Biochemist: The target is a PPOX class F420-dependent oxidoreductase from the Terrabacteria group: MSNTIPETYRDLLDGAVVVTLVTLMPDNQPQATPVWASYDGTHIWVNTAKGRQKYKNMMERPKVTVLAVDPKNPYRYLEIRGEVQEVNEEQGLEHINSLSELYRGEPDYYRRNEAMRGKETRVVFKIKPTNVNASG

The starting design is a 78-residue minibinder: MSKLEKFFEKFIDVFNEGKLSDEQLEDLLEQARELIKEATENGDYTTAAMVISYTANVLAAQGGEPYFNFDDDDDDFF

Predicted structure:
């Protein structure tokens, strides 16, 4: 078991691959949702709005799993067990815009969601991998 | 062949050859929902997470952003 992302699997974190984020509900029931993600070589960054269920889950129970499946070969995947190491509100807007550019080619996330501009607070959760399993 | 393997095999070939029809897309979503529900009920959260990730990427490739908010979990994906 390793906490290092293998170089041959970096494409599943560096590219526009939608991943599953698994967080724990108050009763420890896993909650699994699709999210955009980025990776800086140390932490996996996910972005959510304050008050969402995954936000509350991670604030109280920082152990998470990130699972990334290769969309061209679903037998090839990364399972990353990790722990939230930083919660960063100040980087929230810049980061969701960077994800929007990576995934949609649109550097202004709220251009396609004008009703929500200024109506929510975006927060970055920086996740440290603690156990990495690569399959495929 | 497992249900998960059958799901992947059915949709990987269709996806790689072109855009899914509306009927094929609805079939994909129905099977994905069933698999996720069954996996979750059995405590197989790895299988559930795999189906979620794969399905989300297929929908994105179909221009499916109106079907899912991949940056926002409002907790209704399945």
């Amino acid at each position: 078991m390793s906490n290092t992302i293998p170089e041959t699997y970096r494409d599943l974190l560096d590219g526009a691959v939608v991943v599953t984020l698994v967080t724990l509900m108050p009763d420890n029931q896993p909650q699994a949702t699709p999210v955009w993600a980025s990776y800086d070589g140390t932490h996996i960054w996910v972005n959510t709005a304050k008050g969402r269920q995954k936000y509350k889950n991670m604030m109280e129970r920082p152990k998470v799993t990130v699972l990334a499946v290769d969309p061209k070969n679903p037998y090839r995947y990364l399972e990353i067990r990790g722990e939230v190491q930083e919660v960063n509100e100040e980087q929230g807007l810049e980061h969701i815009n960077s994800l929007s550019e990576l995934y949609r080619g649109e550097p202004d996330y709220y251009r396609r969601n004008e009703a929500m501009r200024g109506k929510e607070t975006r927060v970055v959760f920086k996740i440290k991998p603690t156990n990495v399993n690569a399959s495929g | 062949m497992s249900k998960l393997e059958k799901f992947f095999e059915k949709f990987i070939d269709v996806f790689n050859e072109g855009k899914l029809s509306d009927e094929q897309l609805e079939d994909l979503l129905e099977q994905a929902r069933e698999l996720i529900k069954e996996a979750t009920e059995n405590g197989d959260y790895t299988t559930a997470a795999m189906v979620i990730s794969y399905t989300a990427n297929v929908l994105a490739a179909q221009g499916g952003e109106p079907y899912f908010n991949f940056d926002d979990d409002d907790d209704d994906f399945f």

How does it sit?

Structural biologist: All structures and binding outcomes here are computed, not measured. The binder's third helix lies across the target's Val18, Thr20, Pro34, Leu67 and Val69, a largely nonpolar surface. Its first helix meets the target's Pro74 and Tyr75, and its acidic tail reaches several target arginines. Each mutant is compared with the template, the best design so far.

Biochemist: Binder Phe8 rests against target Pro74 and Tyr75. Does F8L help or hurt?

Structural biologist: It hurts, in the prediction. Leucine keeps Pro74 but loses Tyr75, and the binder shifts, gaining tail contacts while shedding some along the third helix. The broader ring probably steadies this edge.

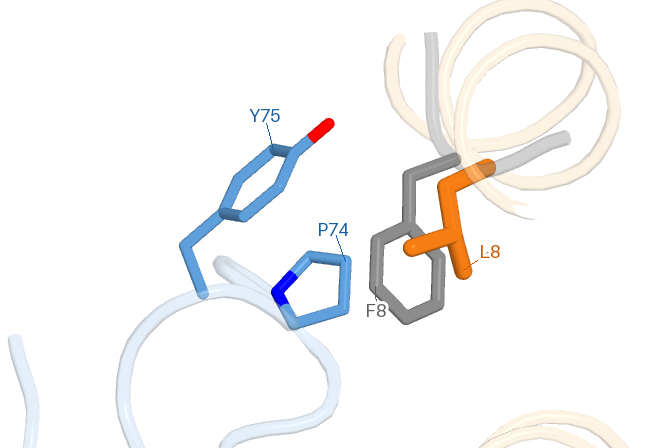
F8L beside target Pro74 and Tyr75, with the old side chain gray, the new one orange and target residues blue. Each close-up shows one of several predicted models, with close polar atoms joined by dashes; only those that persist from model to model count as bonds in the text.

Biochemist: Binder Ile52 touches target Thr20, Ala32 and Pro34, while binder Asp72 and Asp73 pair with target Arg52. Is I52V with D72S and D73N neutral for binding?

Structural biologist: No, it's predicted to be very detrimental, with no reliable placement of the binder. Reduced packing or lost charge pairs could be responsible.

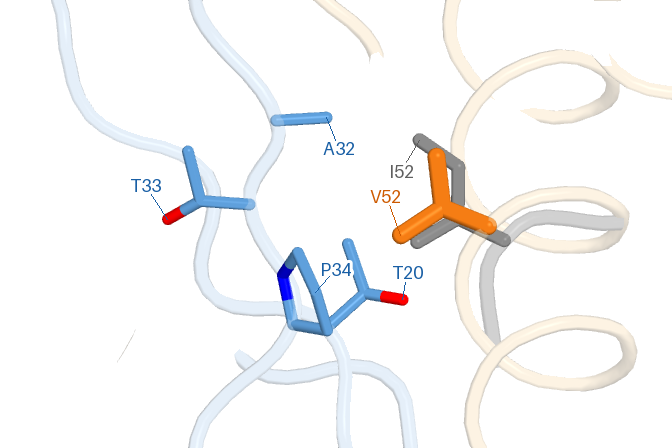
I52V with target Thr20, Ala32, Thr33 and Pro34.

Biochemist: Binder Tyr54 lies against target Val69, Pro71 and Pro74, and binder Glu65 forms salt bridges to target Arg104 and Arg112. Does the Y54H, E65Q mutant hold on as well?

Structural biologist: No, its predicted hold is far weaker, and its position uncertain. Histidine offers less nonpolar surface and glutamine has no charge, so either may contribute.

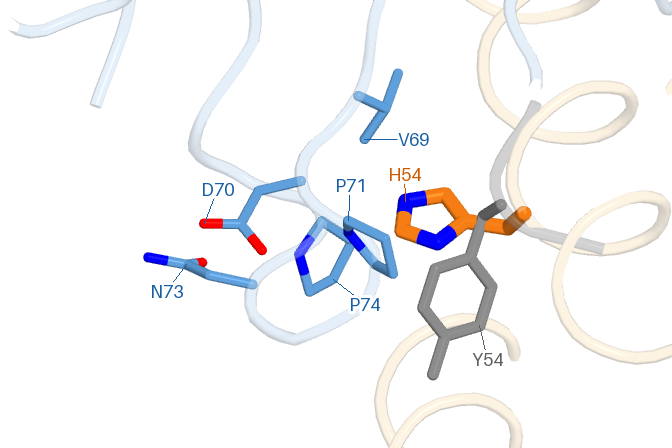
Y54H near target Val69, Pro71 and Pro74.

Biochemist: Binder Ile12 touches target Pro74, and binder Ala60 has no stable partner. Binder Phe70 contacts target Val18 and Pro34, with backbone hydrogen bonds to Val35 and Trp36. Do I12V, A60M and F70Y together help or hurt?

Structural biologist: They help greatly in the model, and this becomes the template. In a shifted pose, Val12 keeps Pro74, and Met60 reaches target Val18, Trp36 and Tyr103. Tyr70 keeps Pro34 and trades its other contacts for a hydrogen bond to target Ala32's backbone. Methionine filling a hydrophobic gap is plausible, but no single swap can take the credit.

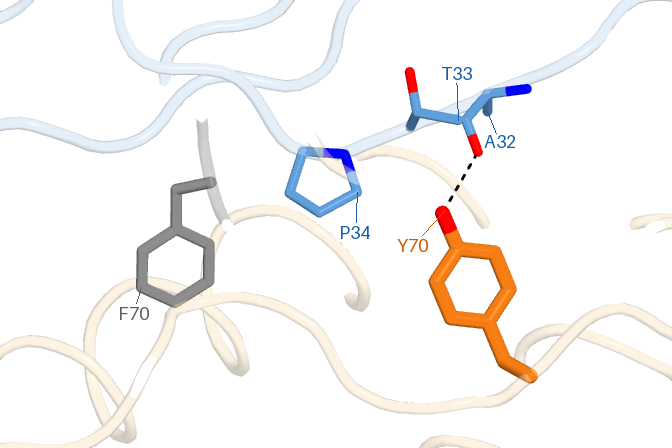
F70Y near target Ala32, Thr33 and Pro34, with the old binder laid onto the new pose.

Biochemist: Binder Ala56 sits against target Val18, binder Gly63 makes no lasting contact, and binder Glu65 now pairs with target Arg104. Is combining A56Q, G63Y and E65K neutral?

Structural biologist: No, it's computed to be severely detrimental, leaving no convincing complex. Glutamine may crowd Val18 and lysine may repel Arg104, though the swaps aren't separated.

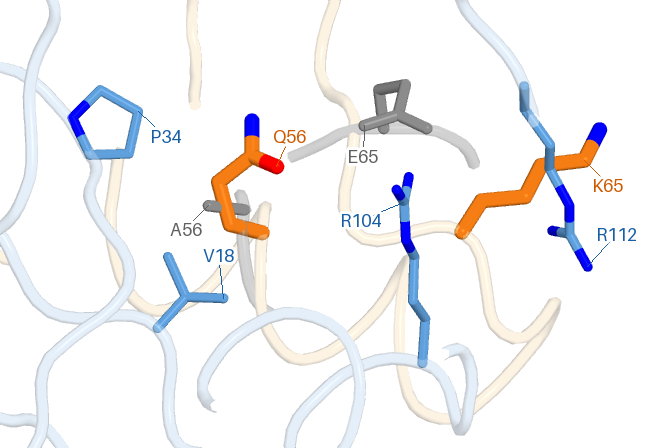
A56Q and E65K with target Val18, Pro34, Arg104 and Arg112.

Biochemist: Binder Ser53 touches target Val69 and hydrogen-bonds to Thr20 and Val18's backbone. Binder Phe78 contacts target Val35, Trp36 and Tyr109, its backbone bonding to Arg52 and Arg122. Does S53P with F78I hold on as well?

Structural biologist: No, much less well by prediction, without a dependable pose. Proline lacks the amide hydrogen a helix needs, so it may distort the main binding helix.

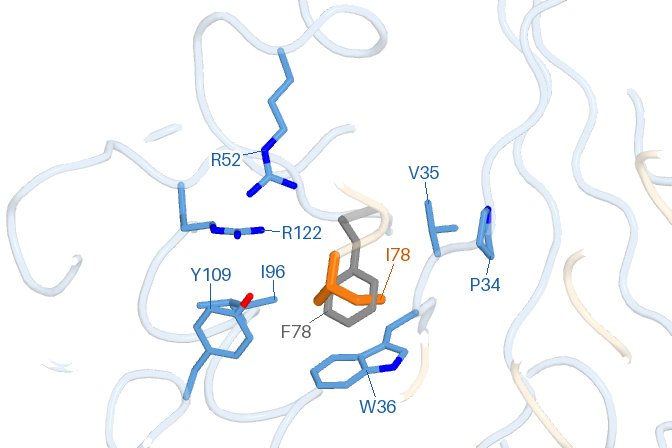
F78I among target Val35, Trp36, Arg52, Tyr109 and Arg122.

Biochemist: Does F78I alone, replacing that same ring, help or hurt?

Structural biologist: Neither, the model says, so the template stays. Isoleucine keeps target Val35, Trp36 and the backbone bonds, and exchanges Tyr109 for Ile96. A ring seems dispensable here, which points to proline as the previous mutant's problem.

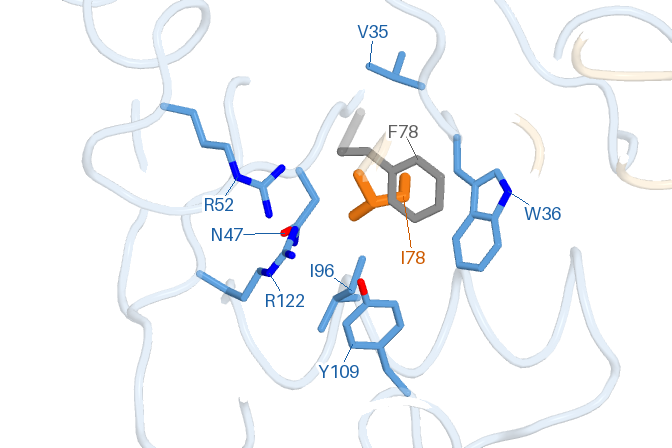
F78I with target Val35, Trp36, Arg52, Ile96 and Arg122.

Biochemist: Binder Tyr54 now touches target Pro71 and Pro74, and binder Glu65 still pairs with target Arg104. Is Y54F plus E65W neutral?

Structural biologist: No, it's predicted to be detrimental. Phe54 retains only Pro74, Trp65 finds no steady partner, and the binder moves, rearranging its first helix's contacts. The missing salt bridge and hydroxyl are both suspects.

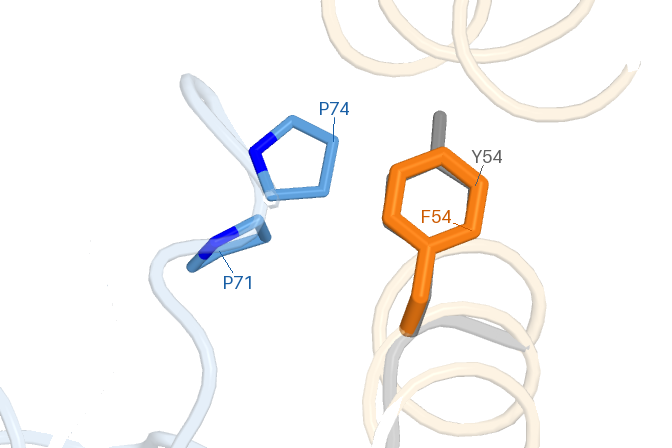
Y54F beside target Pro71 and Pro74.

Biochemist: Back to binder Ala56, against target Val18. Does the A56D mutant hold on as well?

Structural biologist: No, its computed hold is far poorer, with no trustworthy pose. A larger, charged group probably fits badly against valine, shedding water without gaining a partner.

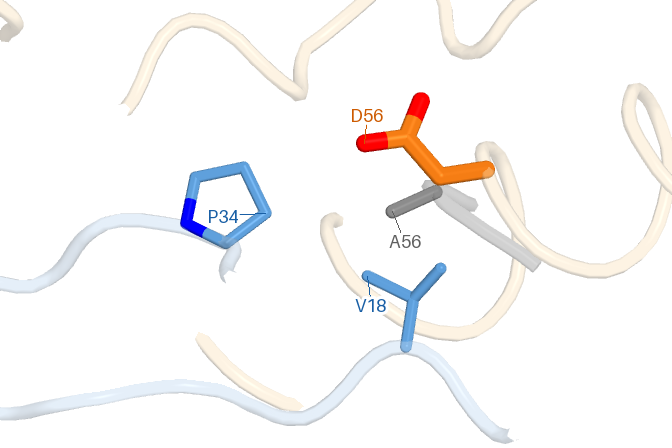
A56D near target Val18 and Pro34.

Biochemist: Binder Met50 contacts target Leu67, Val69 and Tyr77. Binder Ser53 lies by target Val18, Thr20 and Val69, and binder Asn57 touches target Val17, Val18 and Pro71, bonding to Val18's backbone. Do M50I, S53L and N57W help or hurt?

Structural biologist: They hurt badly in the prediction, and no clear binding mode emerges. Added bulk may prevent the helix from seating, and tryptophan is unlikely to reproduce asparagine's bond.

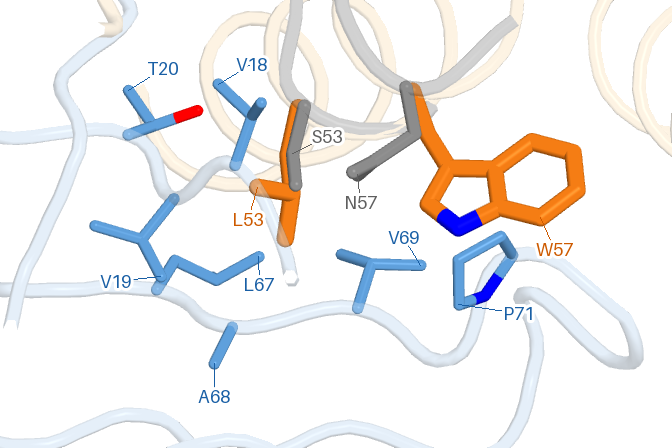
N57W and S53L near target Val18, Thr20, Val69 and Pro71, with the mutant laid onto the earlier design's pose.

Biochemist: S53A removes the binder hydroxyl that bonds to target Val18's backbone. Is that neutral?

Structural biologist: No, it's predicted to be beneficial, and becomes the template. Ala53 keeps the backbone bond to target Thr20 and the contact with Val69. Alanine favors helices and is easier to bury, which may outweigh the lost hydrogen bond.

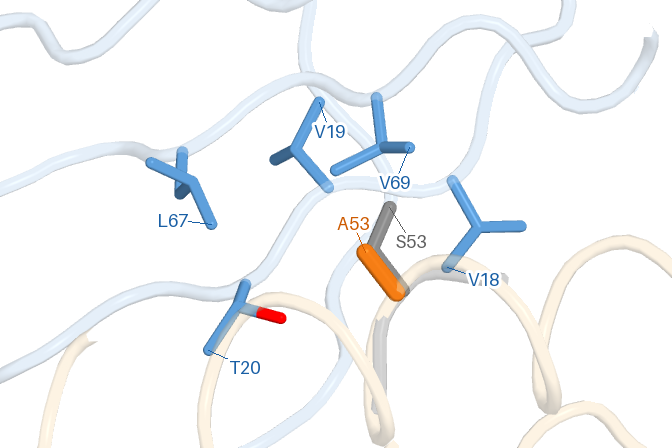
S53A with target Val18, Thr20 and Val69.

Biochemist: Binder Ala49 nestles against target Thr20 and Leu67, its backbone bonding to Thr20. Binder Glu65 pairs with target Arg104, and binder Asp76's backbone bonds to target Arg52. Does the A49K, E65D, D76E mutant hold on as well?

Structural biologist: No, far less well in the model, which cannot place it confidently. Lysine may not fit alanine's space, and the altered reach of the acids could matter too.

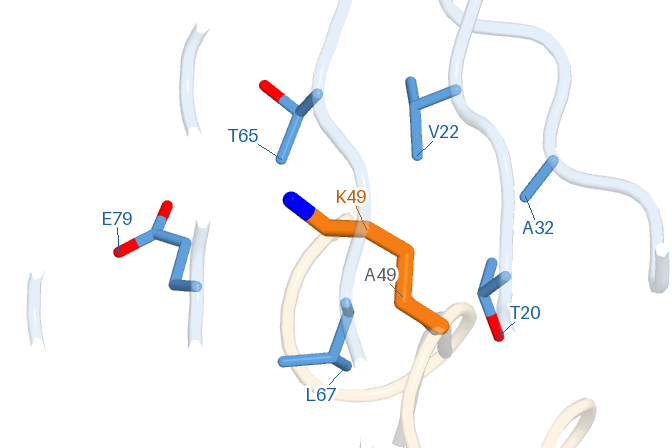
A49K near target Thr20, Val22, Ala32 and Leu67.

Biochemist: E65F alone replaces the binder's partner for target Arg104. Does it help or hurt?

Structural biologist: It hurts predicted binding. Phenylalanine makes no persistent contact, so the salt bridge apparently goes uncompensated, as with tryptophan.

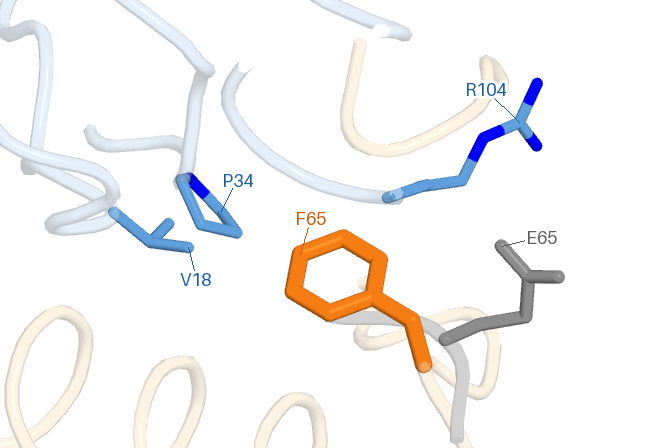
E65F with target Val18, Pro34 and Arg104.

Biochemist: Binder Asn16 touches target Lys72 and bonds to its backbone, while binder Met60 contacts target Val18, Trp36 and Tyr103. Is N16W with M60I neutral?

Structural biologist: No, it's expected to be highly detrimental, and the pose is unresolved. Tryptophan may disrupt the backbone bond, and branched isoleucine may lack methionine's reach.

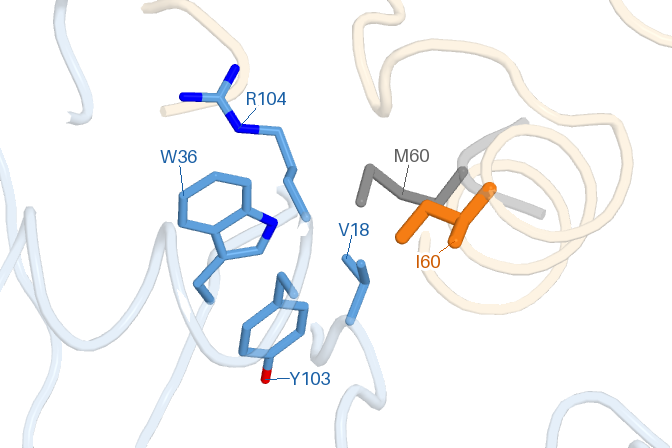
M60I near target Val18, Trp36 and Tyr103.

Biochemist: Binder Tyr45 started out against target Pro30, hydrogen-bonded to Gln29. Does Y45S with N16F, again replacing target Lys72's partner, hold on as well?

Structural biologist: No, the predicted hold is much weaker, with no credible pose. Phenylalanine's side chain cannot hydrogen-bond like asparagine's and serine offers little packing, so either could be costly.

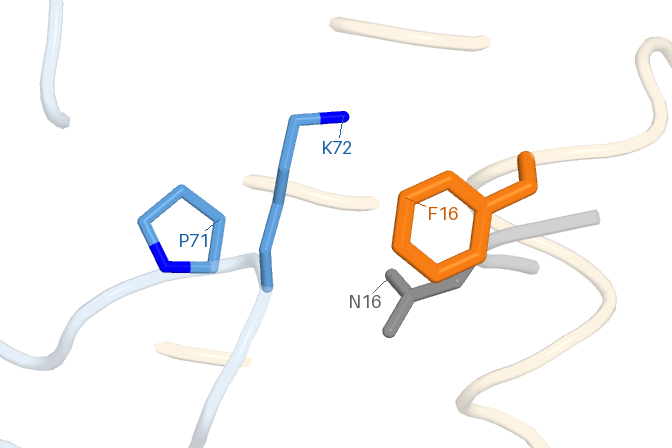
N16F beside target Pro71 and Lys72.

Biochemist: In this template, binder Asp72 has no steady partner, and binder Phe78 only grazes target Arg52 and Glu120. Do D72K and F78I help or hurt?

Structural biologist: They help, by prediction, giving a new template. Ile78 lies against target Trp36 and Tyr109, its backbone bonding to Arg52, Tyr109 and Arg122. The binder's Lys72 makes no lasting contact. The tail may be better anchored, but F78I was neutral on an earlier template, so the credit stays with the pair.

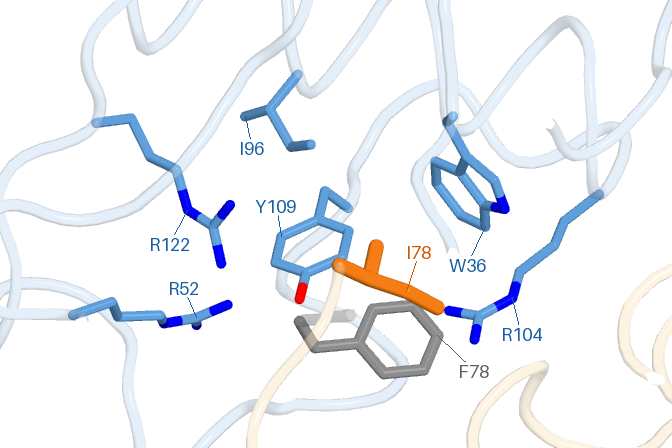
F78I among target Trp36, Arg52, Tyr109 and Arg122.

Biochemist: Binder Asn16 and Glu65 still engage target Lys72 and Arg104, and binder Asp76's backbone now bonds to target Lys54. Is N16D with E65Y and D76E neutral?

Structural biologist: No, it's strongly detrimental in the model. Asp16 and Glu76 lack stable contacts, and Tyr65 just brushes target Tyr109. Binder Phe15 gains packing on target Pro71 and Lys72, apparently too little to offset the lost polar links.

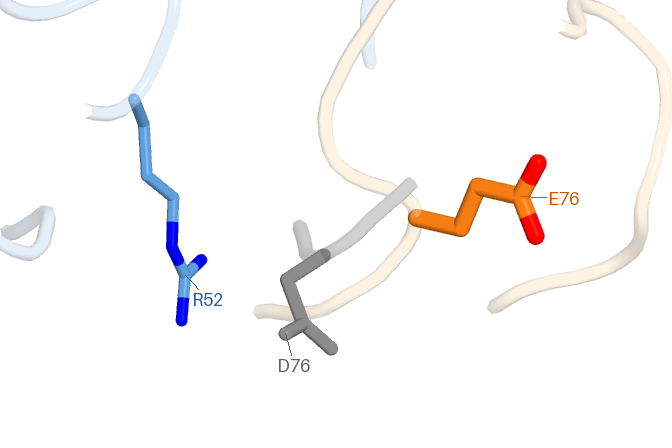
D76E near target Arg52.

Biochemist: Binder Phe15 only skims target Pro71, and binder Tyr67 rests on target Pro34. Does the F15Y, Y67Q mutant hold on as well?

Structural biologist: No, it's predicted to hold less well. Tyr15 settles against Pro71 and binder Asp75 gains a salt bridge to target Lys54, but Gln67 leaves Pro34 and binder Ile78 loses its bond to target Tyr109. Losing the ring over Pro34 may outweigh the gains.

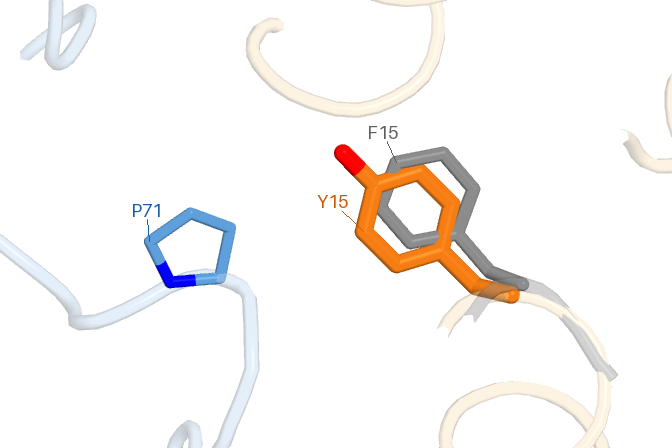
F15Y beside target Pro71.

Biochemist: Which design comes out best overall?

Structural biologist: The one carrying I12V, S53A, A60M, F70Y, D72K and F78I. It has a confidently modelled interface and is predicted to bind far better than the start.

Its sequence is: MSKLEKFFEKFVDVFNEGKLSDEQLEDLLEQARELIKEATENGDYTTAAMVIAYTANVLMAQGGEPYFNYDKDDDDFI

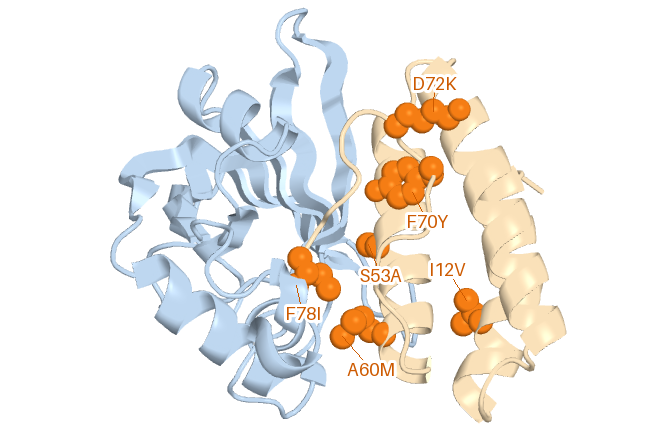
The whole final complex, target pale blue and binder pale orange, with side chains that differ from the start as orange spheres.

Biochemist: So what does this target want from a binder?

Structural biologist: The predictions favor a closely seated helix over the target's Val18, Thr20, Leu67 and Val69. That means alanines at binder positions 49, 53 and 56, flanked by hydrophobic Met50, Ile52 and Met60, with Asn57 bonding to the target backbone. They also favor binder rings against target prolines: Phe8 and Tyr54 at Pro74, Tyr45 at Pro30, and Tyr67 and Tyr70 at Pro34. Around the rim, they favor binder Asn16 at target Lys72's backbone, binder Glu65 opposite target Arg104, and a nonpolar binder residue 78 near target Trp36.

They disfavor bulk, charge or proline at those alanine sites, shrinking Phe8 to leucine, and replacing Glu65 with an aromatic residue. The evidence is clearest at binder positions 8, 53, 56 and 65, where single swaps move the prediction; most other preferences rest on contacts and combined swaps.